# Tuning a minibinder against an OmpR/PhoB-type domain protein

The starting design is a 94-residue minibinder that meets its target, an OmpR/PhoB-type domain-containing protein from Yersiniaceae, mostly through beta strands. Nothing here is measured: every structure and every effect on binding is a computed prediction.

Target: MDVTSQFKYVAARITKAGESGLLLFGYIINDEYQVDIKSSSVIKLYNTIEYPHQGEERFTNYLRLRETMLRLLTYLLAHASCGYVSNQELLVQVWENHNLSSSTTRLTQVISELKARLSKIGIADDFIKSSRGKGYTLRGASVTPLYIKKI

Starting binder: GVEVALAEREKDGKLVQKIIKITDKDDKDIASINFNRNLKDGSIDALILDFKKDKPKILNETAKTLKDLKKIVKKANKLLKKLNTGVKLELEEE

Predicted starting complex, target first:
Amino acid sequence: MDVTSQFKYVAARITKAGESGLLLFGYIINDEYQVDIKSSSVIKLYNTIEYPHQGEERFTNYLRLRETMLRLLTYLLAHASCGYVSNQELLVQVWENHNLSSSTTRLTQVISELKARLSKIGIADDFIKSSRGKGYTLRGASVTPLYIKKI
Amino acid sequence: GVEVALAEREKDGKLVQKIIKITDKDDKDIASINFNRNLKDGSIDALILDFKKDKPKILNETAKTLKDLKKIVKKANKLLKKLNTGVKLELEEE
């Protein structure tokens, strides 16, 4: 019997049952990466990474992002998969609505840092695309929201 | 105590992911157990993350056989028991 047929049957036995509604947990990017909102993390789902050359930091299956950077990423995941999110919308939603000062310079810097961090786990540099006057988009990427249920 | 949450993901009508997430009473992550089905070759990649430190301890294994999967499930159950989750993973047949 192969492993695939047993995958359906990994189950949990619960000693205390509790049930709530579905909660947004994160996102799947291109079927290969998982963003976890609560842990502020990005993980690579599959062990297809070969180790890099000597003298270079190994690829990791795990990143942690600071709060503002995670909020930026998750906002783009939620709103930018089919079109652009403007600079102004990002400044309001990621900074100002969280009682932080903002600027276009700061946004550009955080986008650049985010791209660099995601690149270390193997997410392509062009995952977040920009267009002058329009803002940022994830068009071309597959983005799937992931919901979790407490038990 | 701790809280446990479960997620599953499907792609093209096929189950490709199962997640067991363990948090403390303050909703802080303690551990995560992820099983990910590789549709190319039918193997299962497992990532077991222990978040007790700034950098998590990671167990990263691929199950190519049922025997491999049973070993990984046993390791996951050791963690679940250590954390007093009250959850045990079983392989069930139908």

The binder's first strand pairs, backbone to backbone, with target Lys149 and Ile151, and its sixth pairs with target Tyr9, Ala11 and Arg13. The intervening strands cover target Phe7, Phe25 and the stretch from Ile43 to Asn47. Each step makes a few swaps together in the running best, which begins as this design.

## Step 1: Leu6Glu/Ala7Tyr/Lys18Tyr

Binder Leu6 rests against target Ile151, Ala7 against target Ile148, and Lys18 hydrogen-bonds to the backbone of target Val10. After these swaps, predicted affinity is far lower, so the starting design stays.

The variant has no reliable modelled placement. A charge and a bulky ring beside the target's isoleucines could be responsible, but there are no contacts to confirm it.

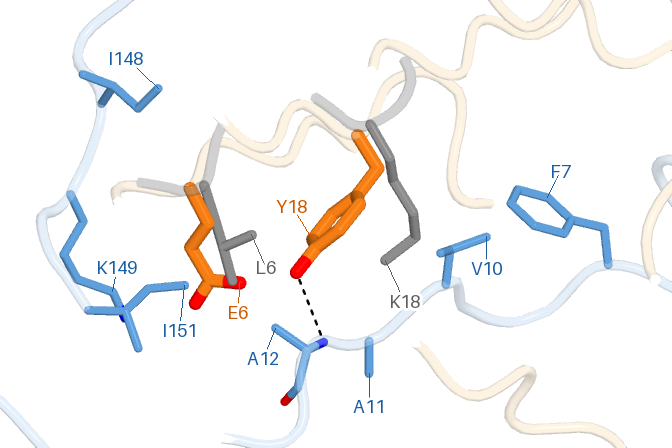
Leu6Glu and Lys18Tyr near target Ile151 and Val10, with old side chains gray, new ones orange and target residues blue. Dashes in these pictures mark polar contacts in a single prediction; the text follows the consensus of the predictions, so the two can differ.

## Step 2: Leu6Ala/Arg9Asn

Binder Leu6 covers target Ile151, while Arg9 touches target Ile28 and forms a salt bridge with Asp31. Placed in the running best, this pair shifts predicted binding sharply for the worse and is dropped.

Again, no dependable complex emerges. The shorter side chains may give up both hydrophobic cover and charge pairing.

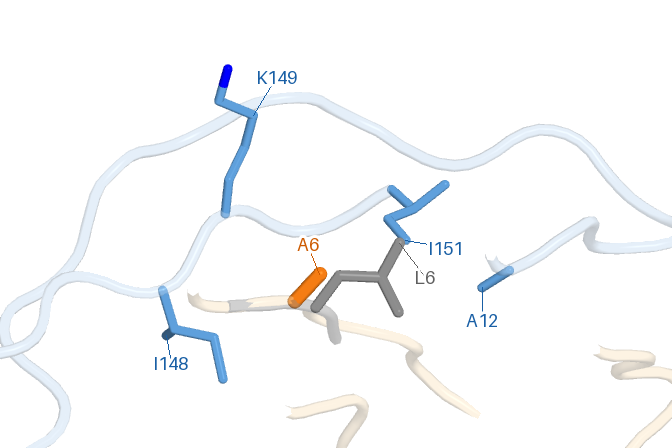
Leu6Ala beside target Ala12, Lys149 and Ile151.

## Step 3: Leu6Val/Leu47Asn

These binder leucines lie against target Ile151 and Ile43, respectively. In the variant, the modelled bond with the target is stronger than in the running best, and both swaps carry forward.

Val6 preserves the leucine's contacts, and its branched shape generally suits strands. Asn47 still touches target Ile43 and adds a hydrogen bond to the backbone of target Leu45. Either could explain the gain.

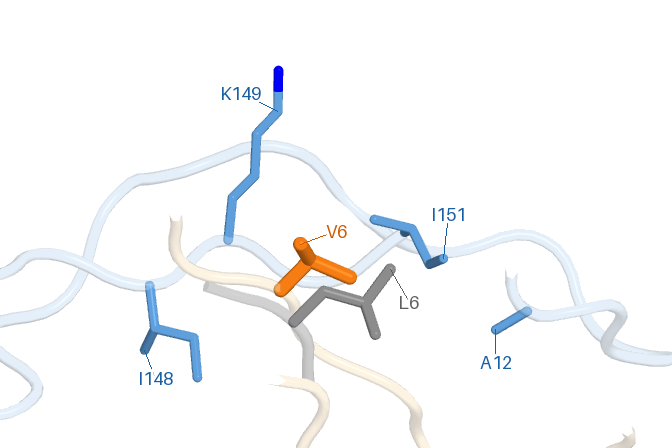
Leu6Val beside target Lys149 and Ile151.

## Step 4: Asn34His/Glu90Ile/Glu94Met

Binder Asn34 hydrogen-bonds to target Gln34, Glu90 pairs with target Ala11 and bridges to Arg13, and Glu94 contacts target Tyr9. Predicted binding trails the running best by a wide margin, and the swaps are discarded.

His34 keeps its hydrogen bond, but Ile90 and Met94 make no lasting contact, suggesting that the sixth strand loosens.

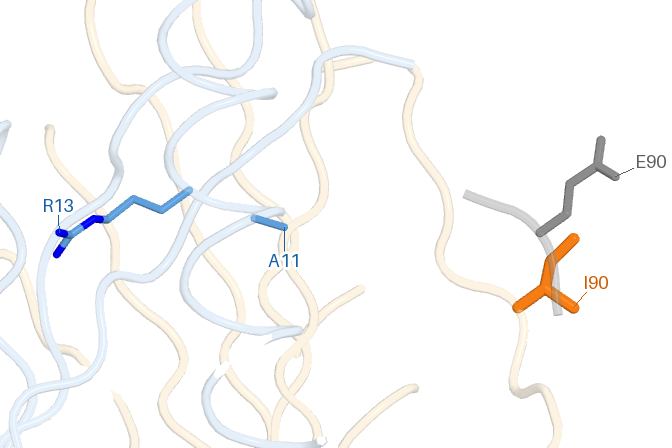
Glu90Ile with target Ala11 and Arg13.

## Step 5: Ala7Met/Glu61Ala

Binder Ala7 sits against target Ile148, while Glu61, in the fifth strand, only grazes target Asn47. After the swaps, computed affinity is much lower, and neither is kept.

The complex cannot be placed with confidence. As in step 1, position 7 has grown, hinting that space there is tight.

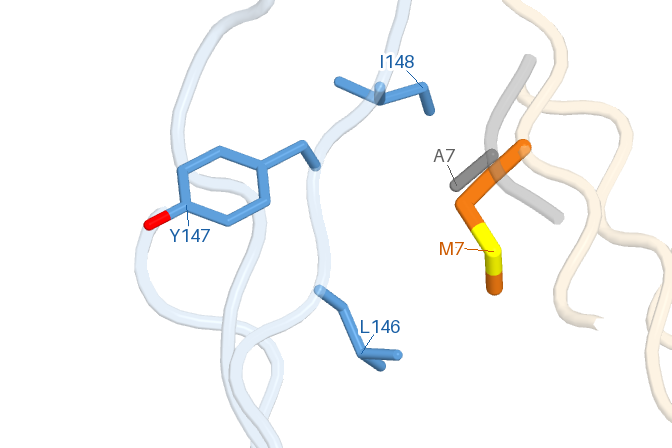
Ala7Met near target Leu146, Tyr147 and Ile148.

## Step 6: Asn36Thr/Asp45His

Both binder residues touch target Tyr46. Asn36 also hydrogen-bonds to target Leu45, and Asp45 to target Asn47. Added to the running best, the swaps shift predicted binding favorably and are adopted.

Thr36 and His45 stay against Tyr46 without those hydrogen bonds. The contacts do not explain the gain, though both new residues generally suit strands better than the old ones.

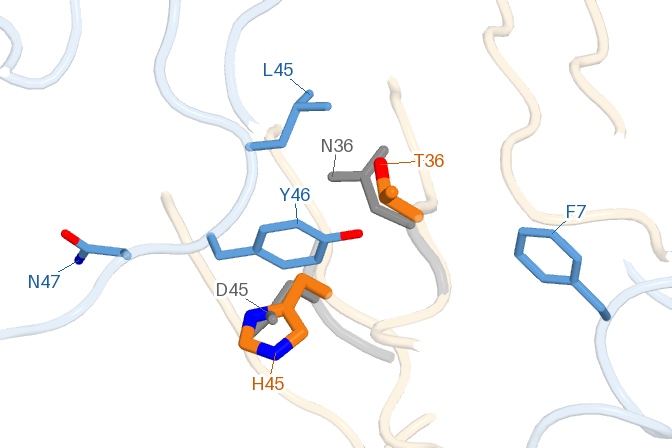
Asn36Thr and Asp45His around target Leu45, Tyr46 and Asn47.

## Step 7: Val4Ile/Ala7Asn/Phe35Tyr

Binder Val4 touches target Ile14 and Ile151, Ala7 meets target Ile148, and Phe35 covers target Phe7 and Val10. In this variant, the predicted bond is far weaker, so the running best stands.

Ile4 keeps its contacts and Asn7 gains a hydrogen bond to the backbone of target Tyr147, but Tyr35 loses target Phe7. Extra polar groups may be costly on these hydrophobic patches.

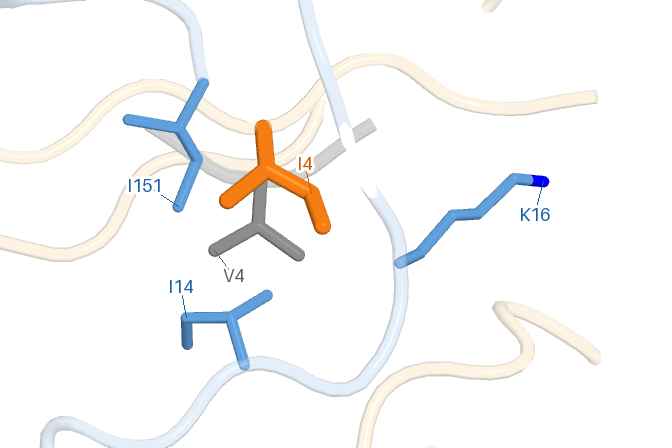
Val4Ile with target Ile14, Lys16 and Ile151.

## Step 8: Ile19Val/Glu90Gln

Binder Ile19, in the second strand, leans on target Phe25, and Glu90 holds target Ala11 and Arg13. Modelled binding surpasses that of the running best, and both swaps stay.

Val19 still reaches Phe25, while Gln90 merely brushes the target, so the Arg13 salt bridge appears dispensable. Binder Lys18 settles onto target Phe7 and Val10, which may contribute.

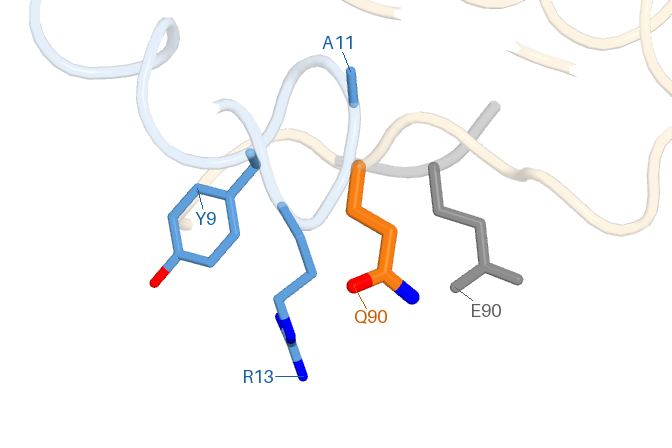
Glu90Gln near target Tyr9, Ala11 and Arg13.

## Step 9: Arg37Tyr/Ile44Glu

Both binder residues face the target's first helix, Arg37 at Thr4 and Phe7, and Ile44 at Val3 and Phe7. After the swaps, expected affinity is about the same, and the running best is retained.

Tyr37 only skims Phe7, whereas Glu44 touches it and hydrogen-bonds to its backbone. Losses and gains may cancel.

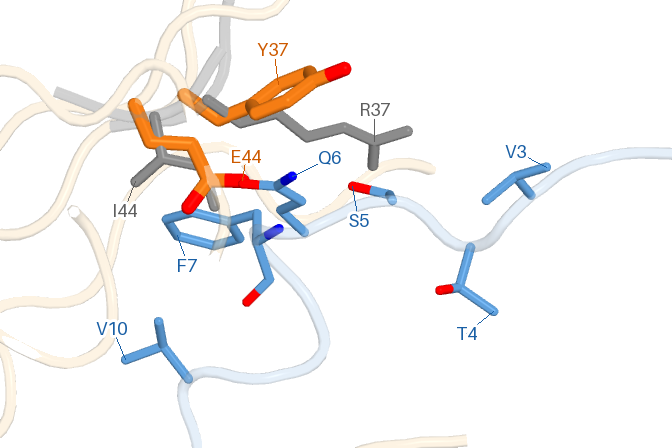
Arg37Tyr and Ile44Glu beside target Val3, Thr4 and Phe7.

## Step 10: Thr36Ala/Asn47Gln/Pro56Leu

Binder Thr36 touches target Leu45 and Tyr46, Asn47 contacts target Ile43 and Lys44, and loop residue Pro56 grazes target Tyr62. Placed in the running best, the trio leaves predicted binding roughly where it was and is not adopted.

Ala36 keeps only Tyr46, Gln47 moves its hydrogen bond from Lys44 to Leu45, and Leu56 engages Tyr62 more fully. It looks like an even trade.

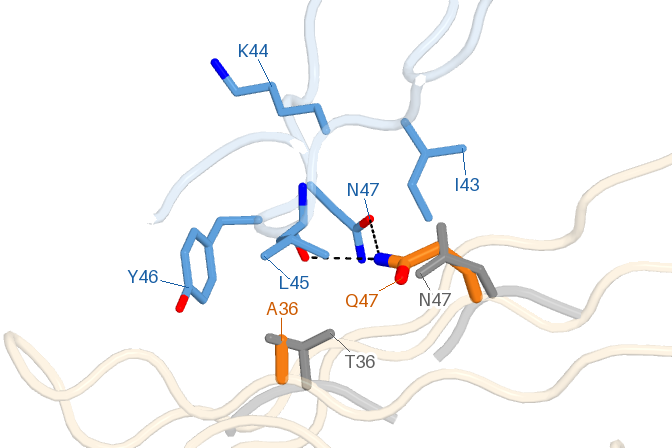
Asn47Gln and Thr36Ala along target Ile43 to Asn47.

## Step 11: Ile44Val/Leu59Asp/Val73Ile

Binder Ile44 contacts target Val3 and Phe7, while Leu59 in the fifth strand and Val73 in the helix have no regular target partner. In this variant, the computed bond is stronger, making it the running best.

Val44 adds target Thr4, Ile73 just reaches target Val10, and Asp59 stays out of contact. A snugger fit against the target's helix is plausible, as is an effect within the binder's fold.

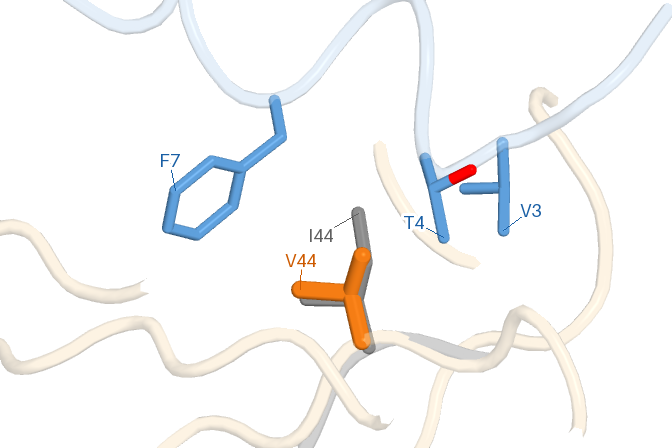
Ile44Val beside target Val3, Thr4 and Phe7.

## Step 12: Arg37Ser/Leu66Gln

Binder Arg37 lies against target Thr4 and Phe7, and helix residue Leu66 against target Met1 and Gln6. Predicted binding trails that of the running best, so both swaps are dropped.

Ser37 retains the arginine's partners, but Gln66 loses Met1, and binder Glu61 and Thr62 lose hydrogen bonds to target Asn47. These losses may add up.

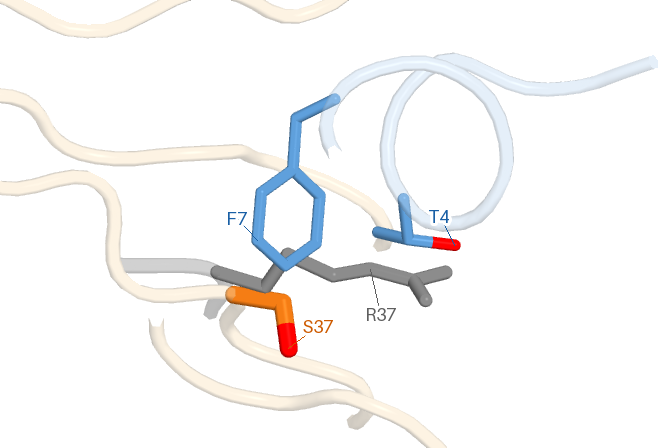
Arg37Ser with target Thr4 and Phe7.

## Step 13: Asn47Ser/Ile58Leu/Leu91Ile

Binder Asn47 contacts target Ile43 and Lys44, Ile58 meets target Tyr62, and Leu91 covers target Tyr9 and Val10. After the swaps, modelled affinity is lower, and none is kept.

Ser47 loses contact, probably because it is too short. Leu58 moves to target Asn61 and Ile91 to target Gln6, polar partners that likely suit them less.

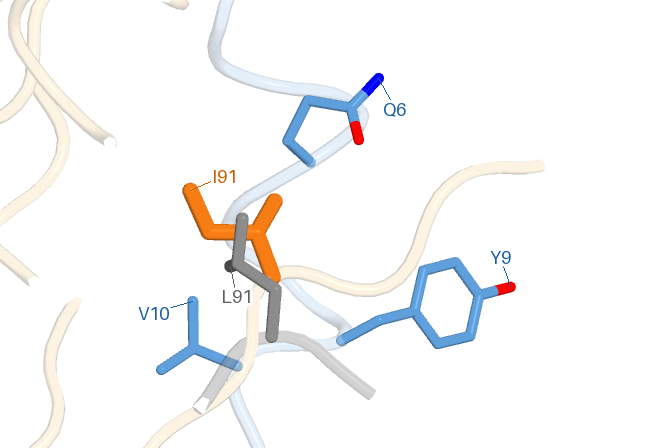
Leu91Ile near target Gln6, Tyr9 and Val10.

## Step 14: Val4Ile/Arg37Ile/Asn60Lys

Binder Val4 touches target Ile14 and Ile151, Arg37 meets target Thr4 and Phe7, and Asn60 rests on target Asn47. In the running best, these swaps shift predicted binding unfavorably and are set aside.

The binder changes position. Ile4 loses Ile14, Ile37 leaves the target's helix, and Lys60 disengages, so the cost is probably spread out.

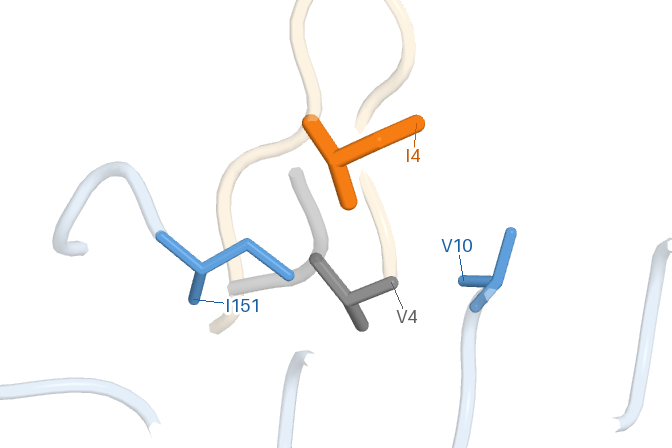
Val4Ile near target Val10 and Ile151, with the old binder laid onto the new pose.

## Step 15: Asp29Tyr/Ile73Val

Binder loop residue Asp29 forms a salt bridge with target Lys38 but lies near the like charge of target Asp36. Ile73 grazes target Val10. In the variant, the predicted bond is far weaker, and the running best holds.

Tyr29 hydrogen-bonds to Asp36 and touches target Lys38 and Ser39, while Val73 loses contact. Giving up the salt bridge may outweigh the relief from repulsion, though reverting position 73 could also matter.

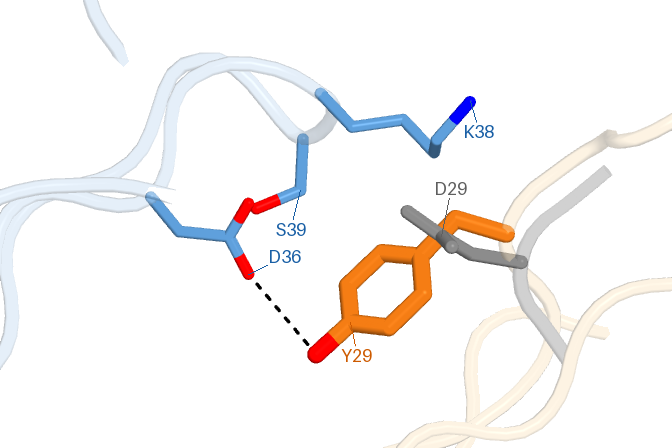
Asp29Tyr with target Asp36, Lys38 and Ser39.

## Step 16: Asn34Gln/His45Gln

Binder Asn34 lightly touches target Gln34 and Leu45. His45 lies against target Tyr46 and Asn47, hydrogen-bonding to the latter's backbone. Predicted binding falls far behind the running best, and the pair is discarded.

The new glutamine at 34 hydrogen-bonds to target Gln34, but binder Gln45 keeps only Tyr46. A looser hold on this target loop may explain the drop.

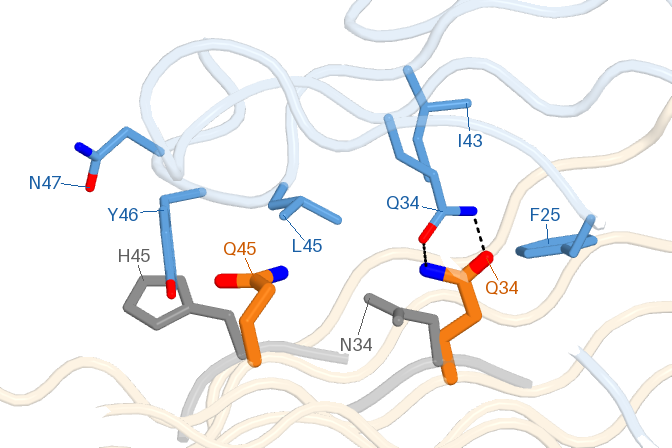
His45Gln and Asn34Gln near target Gln34, Tyr46 and Asn47.

## The best design

The step 11 design is best overall, with predicted binding far better than at the start. It carries Leu6Val/Ile19Val/Asn36Thr/Ile44Val/Asp45His/Leu47Asn/Leu59Asp/Val73Ile/Glu90Gln.

Final binder: GVEVAVAEREKDGKLVQKVIKITDKDDKDIASINFTRNLKDGSVHANILDFKKDKPKIDNETAKTLKDLKKIIKKANKLLKKLNTGVKLQLEEE

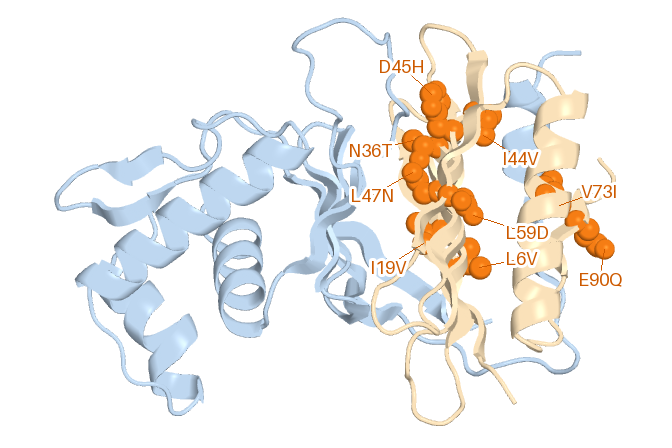
The final complex, with the target pale blue, the binder pale orange and side chains that differ from the start as orange spheres.

## What this target wants

The predictions favor intact backbone pairing along the binder's first and sixth strands, supported by hydrophobic side chains. Val4 and Val6 meet target Ile151, a small Ala7 meets target Ile148, and Leu91 covers target Tyr9 and Val10. Between them, binder Phe35 and Val44 cover target Phe7, and Val19 suffices for target Phe25.

Along target Ile43 to Asn47, they favor polar residues that can both nestle against side chains and reach the backbone, such as binder His45 and Asn47. Binder Arg9 and Asp29 supply opposite charges for target Asp31 and Lys38, whereas position 90 can be a neutral glutamine.

Because swaps always come in groups, lessons about single positions remain inferences. Still, the predictions argue against enlarging binder positions 4, 7 or 34, putting alanine or glutamate at 6, shortening 47 to serine, or accepting a new hydrogen bond at the price of established packing or charge pairing.